How does a binder grip a surface that mixes greasy methionine and aromatic side chains with long, charged lysines? Nonpolar groups gain from being covered, while polar groups that lose their water need new partners. The site here spans helices, strands and the N-terminus of an archaeal RNA polymerase RBP11-like dimerisation domain protein, and the binder is a nanobody. All structures and effects on binding are computed by a model, and none is measured.

Target sequence: MIKMEKVVFEKNKIKLMFKPFDQGMLNAINKKIWEDKSVKKSGFQVTHPEVGEAIFTLETEKTDAKKVWNNAVAELKKQFKEISN

Starting nanobody: QVQLVETGGGLVQAGGSLRLSCAASGRTFSIHNMAWFRQAPGTEREFVALIDPVDDTEYADSVKGRFVISRDNDKNMAYLQMNSLKSEDTAIYYCGAGGLLILSDGPRPDSYDYWGQGTQVTVSS

The two are predicted to dock like this:
């Protein structure tokens, strides 16, 4: 079972814990996030490799960090649907 | 493919309570944004409540303080506890699943890819 928890939730900064994490998924989300010009910091680090735990950090300038995250995830979902057809 | 089945609807007196359940298939339930929408005859489908993968919730103004959404990831279940029911709550209630990894940011019906068949809730005076 994939677990996703909030660690930090602020207007311009979010940290999300994933357990287990999917490296390909987080890499794809991170790459899409960096297309947004408001991004100051984005990336993830493995905190407990034995259980597959990672923390993803996103910091933005003006745009709500949650909106940047959601736009990136939604765009990836759209692209995967187009390829699957 | 995710399949959703709603249960718990029925006839209830005004002021009463009902609990709706949504059983989901699949192993990604815990990272879906889950929501309840409702539709009365002659109206558009209306947002009721959502719960995102980090358990943040949102409610329509018309149900705040009366309804509580929750989830049980071990059982692949979402729930809607409906208290202090009113006649205007009469509708077909639909469970929706979508928005893998989507955090709560307001409800949009087109953000939900999978829907149940609905369960009727009728509130009598």
């Amino acid at each position: 079972m994939i677990k996703m928890e909030k660690v930090v939730f602020e207007k311009n900064k979010i940290k999300l814990m994933f357990k287990p994490f999917d490296q390909g998924m987080l890499n794809a989300i991170n790459k899409k996030i960096w297309e947004d010009k408001s991004v100051k910091k984005s990336g993830f680090q493995v905190t407990h490799p034995e259980v597959g735990e990672a923390i993803f950090t996103l910091e933005t300038e003006k745009t709500d960090a949650k909106k940047v995250w959601n736009n990136a995830v939604a765009e990836l979902k759209k692209q995967f649907k187009e390829i699957s057809n | 493919q995710v399949q959703l089945v709603e249960t718990g609807g029925g006839l209830v007196q005004a002021g009463g309570s009902l609990r709706l359940s949504c059983a989901a298939s699949g192993r990604t339930f815990s990272i879906h944004n889950m929501a309840w929408f409702r539709q009365a005859p002659g109206t558009e489908r209306e947002f009721v409540a959502l719960i995102d993968p980090v358990d943040d919730t949102e409610y329509a103004d018309s149900v705040k303080g009366r309804f509580v959404i929750s989830r049980d990831n071990d059982k692949n279940m979402a729930y809607l506890q409906m208290n202090s029911l009113k006649s205007e709550d009469t509708a077909i209630y639909y469970c929706g699943a979508g928005g893998l990894l989507i955090l709560s940011d307001g409800p949009r019906p087109d953000s939900y890819d999978y829907w149940g068949q609905g369960t009727q809730v009728t509130v009598s005076s």

Numbering runs sequentially along each chain, without an antibody scheme. Every mutation is in the nanobody, and each step is made on, and compared with, the running best.

Step 1. Pro53 in CDR2 rests on the target's Met4. Leu103 in CDR3 packs against the target's Phe9, Lys66 and Trp69, with a backbone hydrogen bond to its Asn70. What does P53V/L103M do?

Prediction: Binding is greatly diminished, and the model cannot place the nanobody reliably. Both replacements are nonpolar, so shape or rigidity may matter, though the paired mutations cannot be told apart.

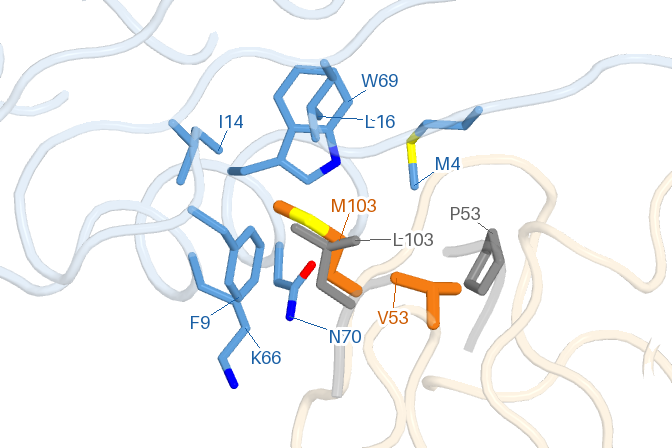
P53V/L103M near the target's Met4, Phe9 and Trp69, with old side chains gray, new ones orange and target residues blue. These views use one predicted model apiece and draw its polar contacts as dashes; the text follows the consensus of the predictions, so the two can differ.

Step 2. Ile102 in CDR3 lies against the target's Asn70 and Val73, and Pro53 against its Met4. How does P53W/I102L fare?

Prediction: The pair diminishes binding and leaves the pose uncertain. Tryptophan may be too bulky for proline's place, but the leucine could also contribute.

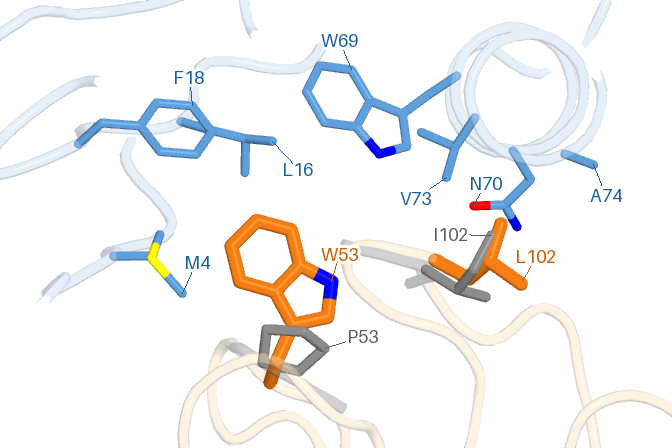
P53W/I102L with the target's Met4, Asn70 and Val73.

Step 3. What happens when L103R puts a charge where leucine meets the target's Phe9, Lys66 and Trp69?

Prediction: Binding falls sharply, with no dependable pose. This single mutation suggests that leucine's nonpolar fit matters: arginine is longer, costly to strip of water, and charged like the target's Lys66.

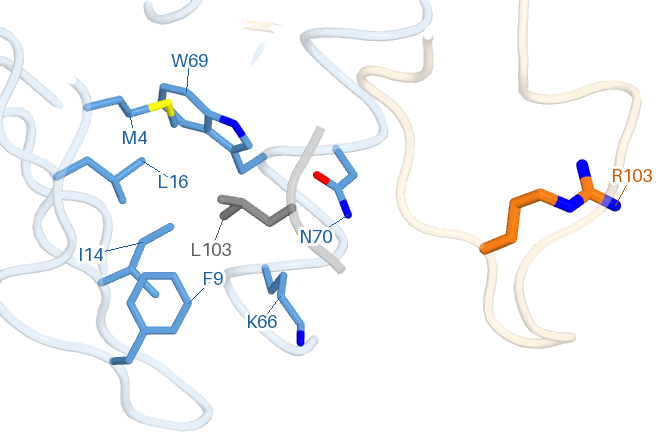
L103R laid onto the earlier design's pose, by the target's Phe9, Lys66 and Trp69.

Step 4. Ser30 in CDR1 touches the target's Met1 and hydrogen-bonds to the backbone of its Ile2. What is the effect of S30R?

Prediction: Binding is diminished, and no clear binding mode emerges. Arginine probably cannot reproduce serine's close-range hydrogen bond.

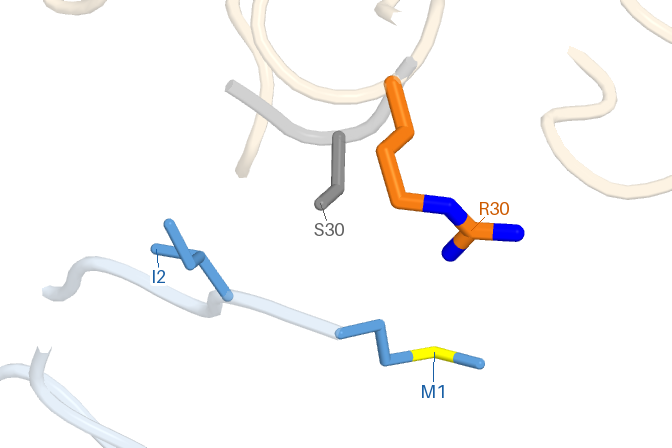
S30R beside the target's Met1 and Ile2.

Step 5. Asp56 in CDR2 forms a salt bridge with the target's Lys6, while Leu103 sits against its Phe9 and Trp69. What follows from D56I/L103T?

Prediction: Together they diminish binding, and the placement becomes unreliable. Isoleucine offers the lysine no polar partner and threonine covers less aromatic surface; either could be responsible.

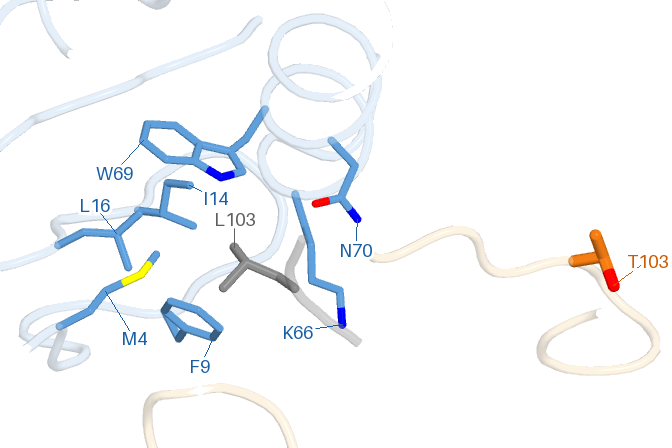
L103T laid onto the earlier design's pose, near the target's Phe9 and Trp69.

Step 6. In CDR3, Asp105 only grazes the target's Lys67 and Asn70, and Gly106 has no lasting contact. What does D105E/G106D bring?

Prediction: The pair boosts binding and becomes the running best. Glu105 just brushes the target's Asn70 and Asp106 makes no steady contact, but the nanobody's Ser104 gains a hydrogen bond to the target's Lys66. Added negative charge near lysines, or a less flexible loop, may help; neither mutation can be credited alone.

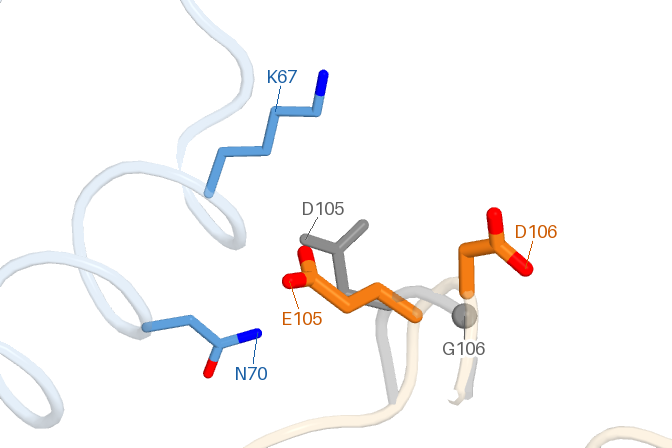
D105E/G106D near the target's Lys67 and Asn70.

Step 7. Leu101 in CDR3 packs on the target's Met4, Met25 and Val73, and its backbone hydrogen-bonds to the target's Trp69. Ile102 touches the target's Asn70 and Val73. How does L101D/I102V compare?

Prediction: Binding drops steeply, and the model finds no convincing pose. Burying a carboxylate among nonpolar side chains is the likelier cause, although this step does not isolate it.

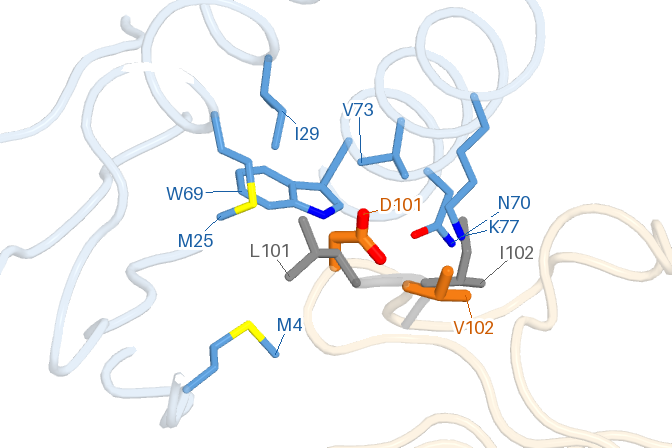
L101D/I102V among the target's Met4, Met25, Asn70 and Val73.

Step 8. Asp56 lies against the target's Lys6 and pairs with its charge. What comes of the neutral amide in D56N?

Prediction: This mutation boosts binding and joins the running best. Asn56 hydrogen-bonds to the target's Lys6 and packs on its Phe9, while the nanobody's Val54 loses Phe9 and Ser104 gives up its recently gained bond. An amide may suit a spot between a lysine and an aromatic ring better than a full charge does.

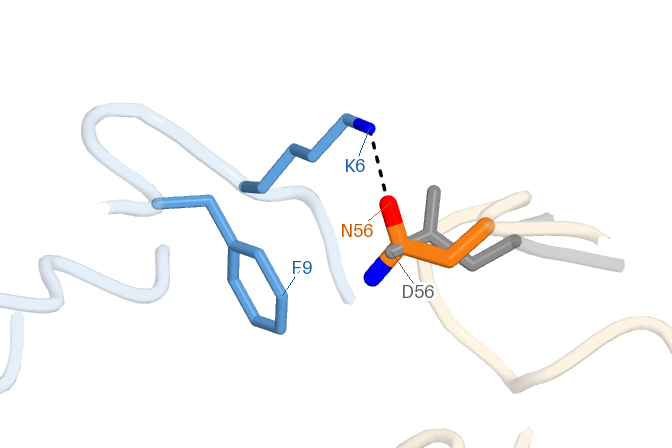
D56N with the target's Lys6 and Phe9.

Step 9. Pro53 covers the target's Met4, and Leu103 its Phe9 and Trp69. Where does P53E/L103A lead?

Prediction: The loss of binding is large, and the pose is unresolved. Glutamate brings charge to a nonpolar contact and alanine removes most of leucine's packing surface, so both are plausible causes.

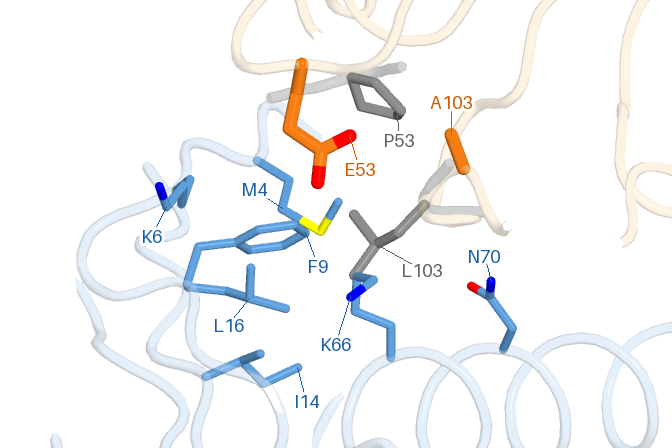
P53E/L103A near the target's Met4, Phe9 and Lys66.

Step 10. Asn56 bonds to the target's Lys6 and touches its Phe9. How does an aromatic ring do here, in N56Y?

Prediction: Binding is strongly diminished. Tyr56 holds no steady contact with the target. The nanobody's Val54 regains the target's Phe9, but Glu105 loses a hydrogen bond that it makes to the target's Asn70 in the running best. The position seems to favor a compact polar group.

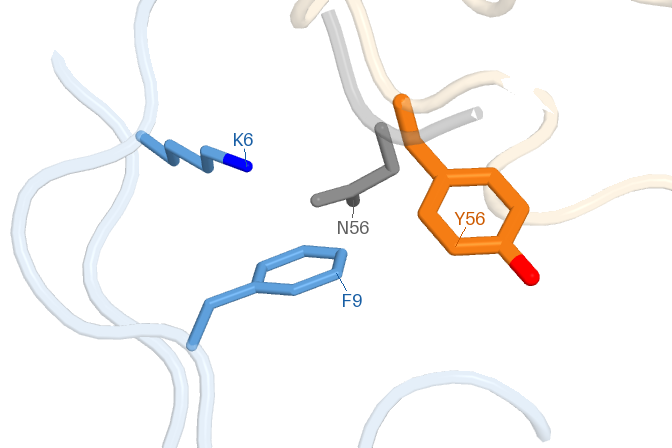
N56Y beside the target's Lys6 and Phe9.

Step 11. In CDR3, Gly99 only skims the target's Lys77, and Leu100 its Val73. What results from G99Y/L100F?

Prediction: The two rings diminish binding severely, leaving no trustworthy pose. The faint original contacts do not explain this; the added bulk may distort the loop.

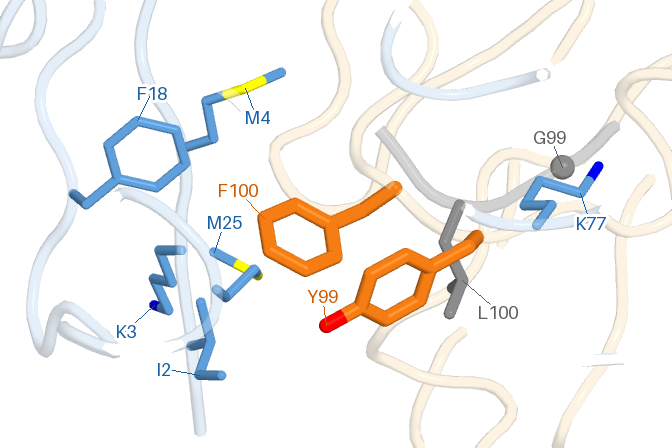
G99Y/L100F near the target's Met4, Met25 and Lys77.

Step 12. Leu101 nestles among the target's Met4, Met25 and Val73. Does it matter if L101I swaps in its isomer?

Prediction: The swap diminishes binding. Ile101 keeps the same partners and the backbone bond to the target's Trp69, so the contacts give no explanation. Branching nearer the backbone may fit less well.

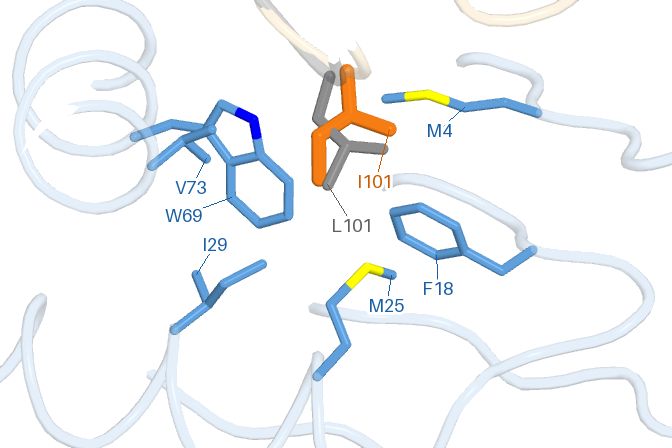
L101I among the target's Met4, Met25, Trp69 and Val73.

Step 13. Ile31 in CDR1 leans on the target's Ile2 and Met4. What does I31E change?

Prediction: Binding suffers badly, and the nanobody has no settled position. A carboxylate is probably a poor cover for these hydrophobic side chains.

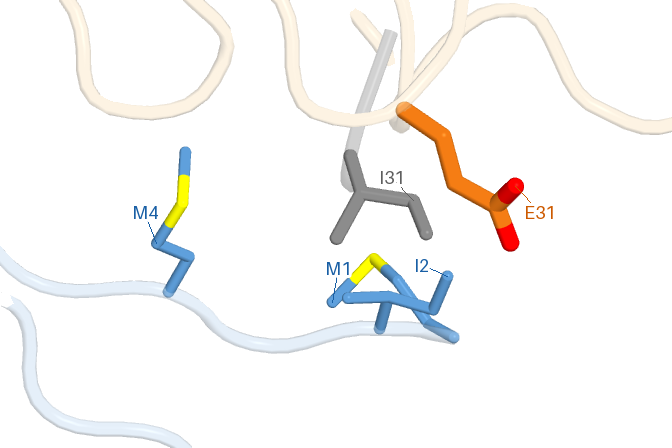
I31E by the target's Ile2 and Met4.

Step 14. Val54 in CDR2 packs along the target's strand at Met4, Glu5 and Lys6. How is V54Q received?

Prediction: It greatly diminishes binding, with no reliable pose. Despite the charged target residues, valine's compact nonpolar shape seems to suit this strand better than a long amide.

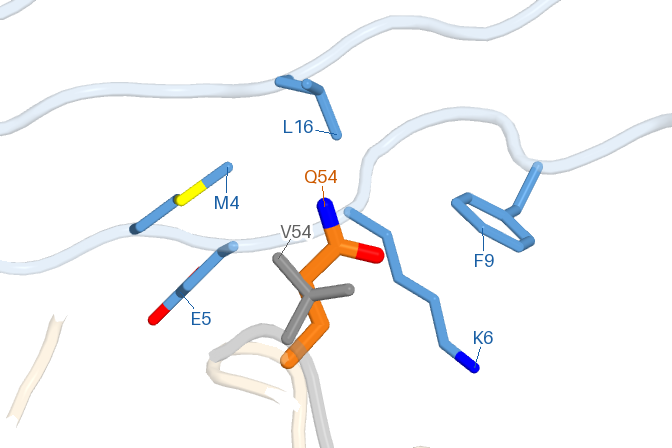
V54Q laid onto the earlier design's pose, along the target's Met4, Glu5 and Lys6.

Step 15. Leu101 meets the target's Met4, Met25 and Val73, and Leu103 its Phe9, Lys66 and Trp69. What is the outcome of L101I/L103D?

Prediction: Binding declines steeply and the pose becomes doubtful. L101I alone costs less and keeps its pose, which implicates aspartate at 103, presumably because it puts charge against aromatic rings.

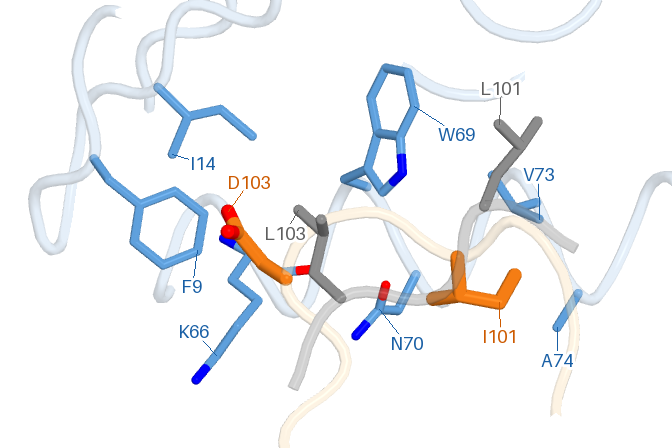
L101I/L103D laid onto the earlier design's pose, near the target's Phe9, Trp69 and Val73.

Step 16. Asp113 in CDR3 forms a salt bridge with the target's Lys77, while Leu101 touches its Met4, Met25 and Val73. What happens with L101K/D113L?

Prediction: Binding is much diminished, and the model settles on no arrangement. One mutation brings charge into a nonpolar patch and the other removes an ion pair; their shares are unknown.

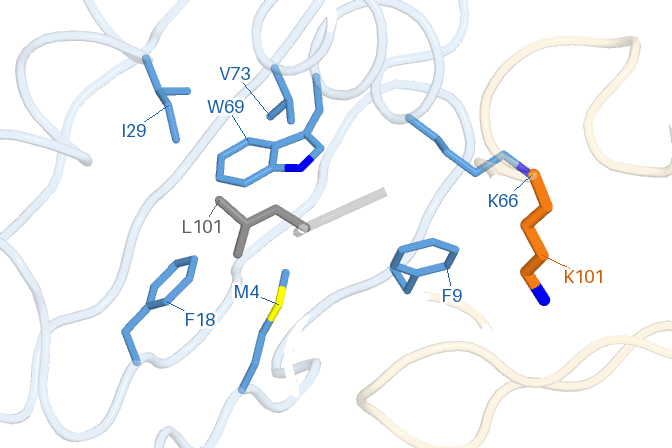
L101K laid onto the earlier design's pose, by the target's Met4, Trp69 and Val73.

Step 17. Ser30 contacts the target's Met1 and bonds to its Ile2 backbone. How does S30V perform?

Prediction: A large fall in binding follows. Val30 packs on the target's Ile2 but loses both the hydrogen bond and the Met1 contact. Together with S30R, this suggests a need for serine's small, hydroxyl-bearing side chain.

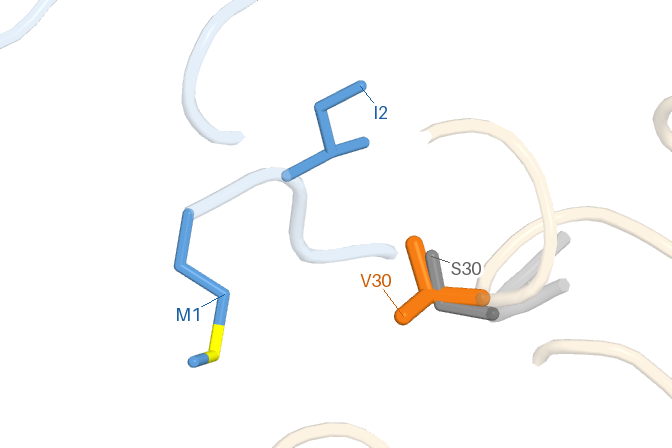
S30V next to the target's Met1 and Ile2.

Step 18. Ile102 rests on the target's helix at Asn70 and Val73. What does the polar I102N do?

Prediction: It diminishes binding. Asn102 makes only glancing contact with those residues, and its amide may give up water without finding a partner.

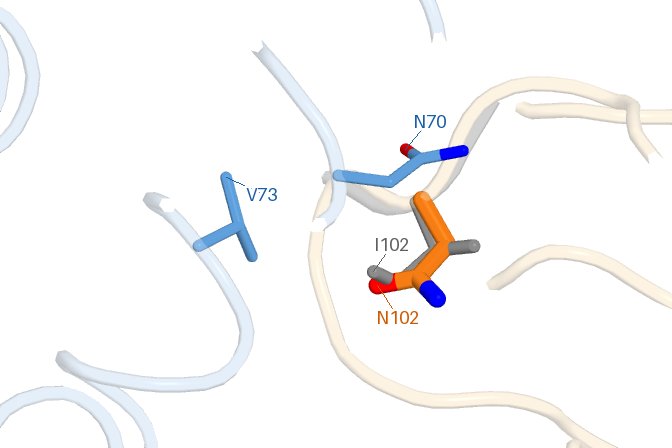
I102N facing the target's Asn70 and Val73.

Step 19. Ile102 packs on the target's Asn70 and Val73, and Ser104 in CDR3 bonds through its backbone to the target's Lys66. What is the effect of I102V/S104A?

Prediction: Binding is boosted, and this becomes the running best. Ala104 keeps the backbone bond, which needs no hydroxyl. Val102 touches the helix only lightly, as Asn102 does, but stays nonpolar. The contacts do not explain the gain, and neither mutation is tested alone.

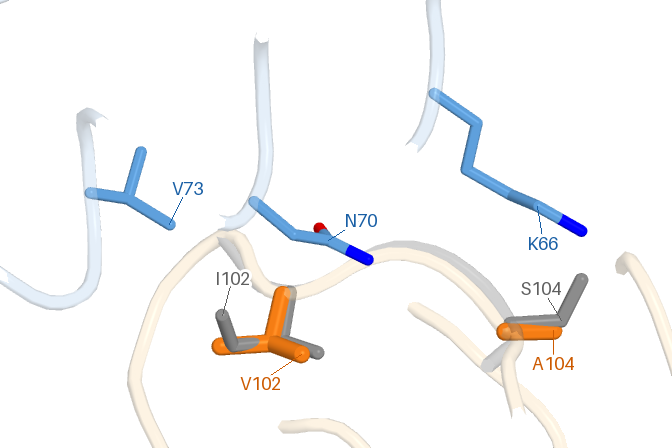
I102V/S104A with the target's Lys66, Asn70 and Val73.

The best design overall carries D56N/I102V/S104A/D105E/G106D. It is predicted to bind far better than the start, with a confidently modelled interface.

Final nanobody: QVQLVETGGGLVQAGGSLRLSCAASGRTFSIHNMAWFRQAPGTEREFVALIDPVDNTEYADSVKGRFVISRDNDKNMAYLQMNSLKSEDTAIYYCGAGGLLVLAEDPRPDSYDYWGQGTQVTVSS

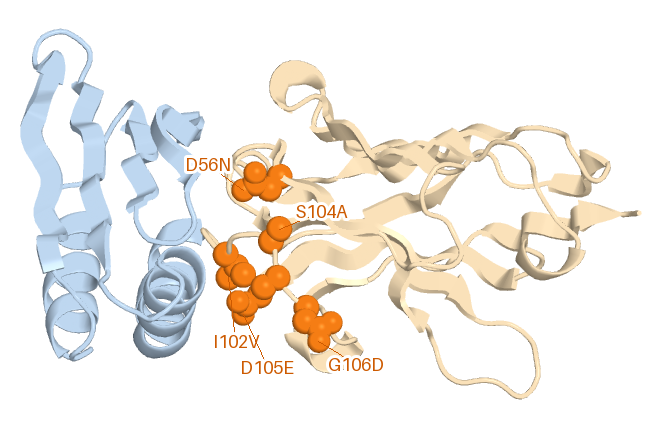
The final complex, with the target pale blue, the nanobody pale orange and side chains that differ from the start as orange spheres.

What does this target want from a binder? The predictions favor a nonpolar core built on two CDR3 leucines. Leu101 covers the target's Met4, Met25, Val73 and, in the final design, Phe80, while Leu103 covers its Phe9, Lys66 and Trp69. Backbone hydrogen bonds from the nanobody's positions 101, 103 and 104 tie this loop to the target's helix. The nanobody's Ile31, Pro53 and Val54 extend the nonpolar cover around the target's Met4, although proline is only ever replaced alongside another mutation.

Around that core, the predictions favor well-placed polar groups on the nanobody: Ser30 for the target's Ile2 backbone, Asn56 for its Lys6, Glu105 for its Asn70 and Asp113 for its Lys77. Small nonpolar residues at 102 and 104 are favored as a pair, as are the acids at 105 and 106. The changes to avoid, on these predictions, are charge at 31, 101 or 103, longer or polar replacements for Val54, loss of the hydroxyl at 30, and aromatic bulk at 56 or at 99 and 100 together. Even the isomer of leucine at 101 is predicted to diminish binding, so shape appears to count as well as hydrophobicity.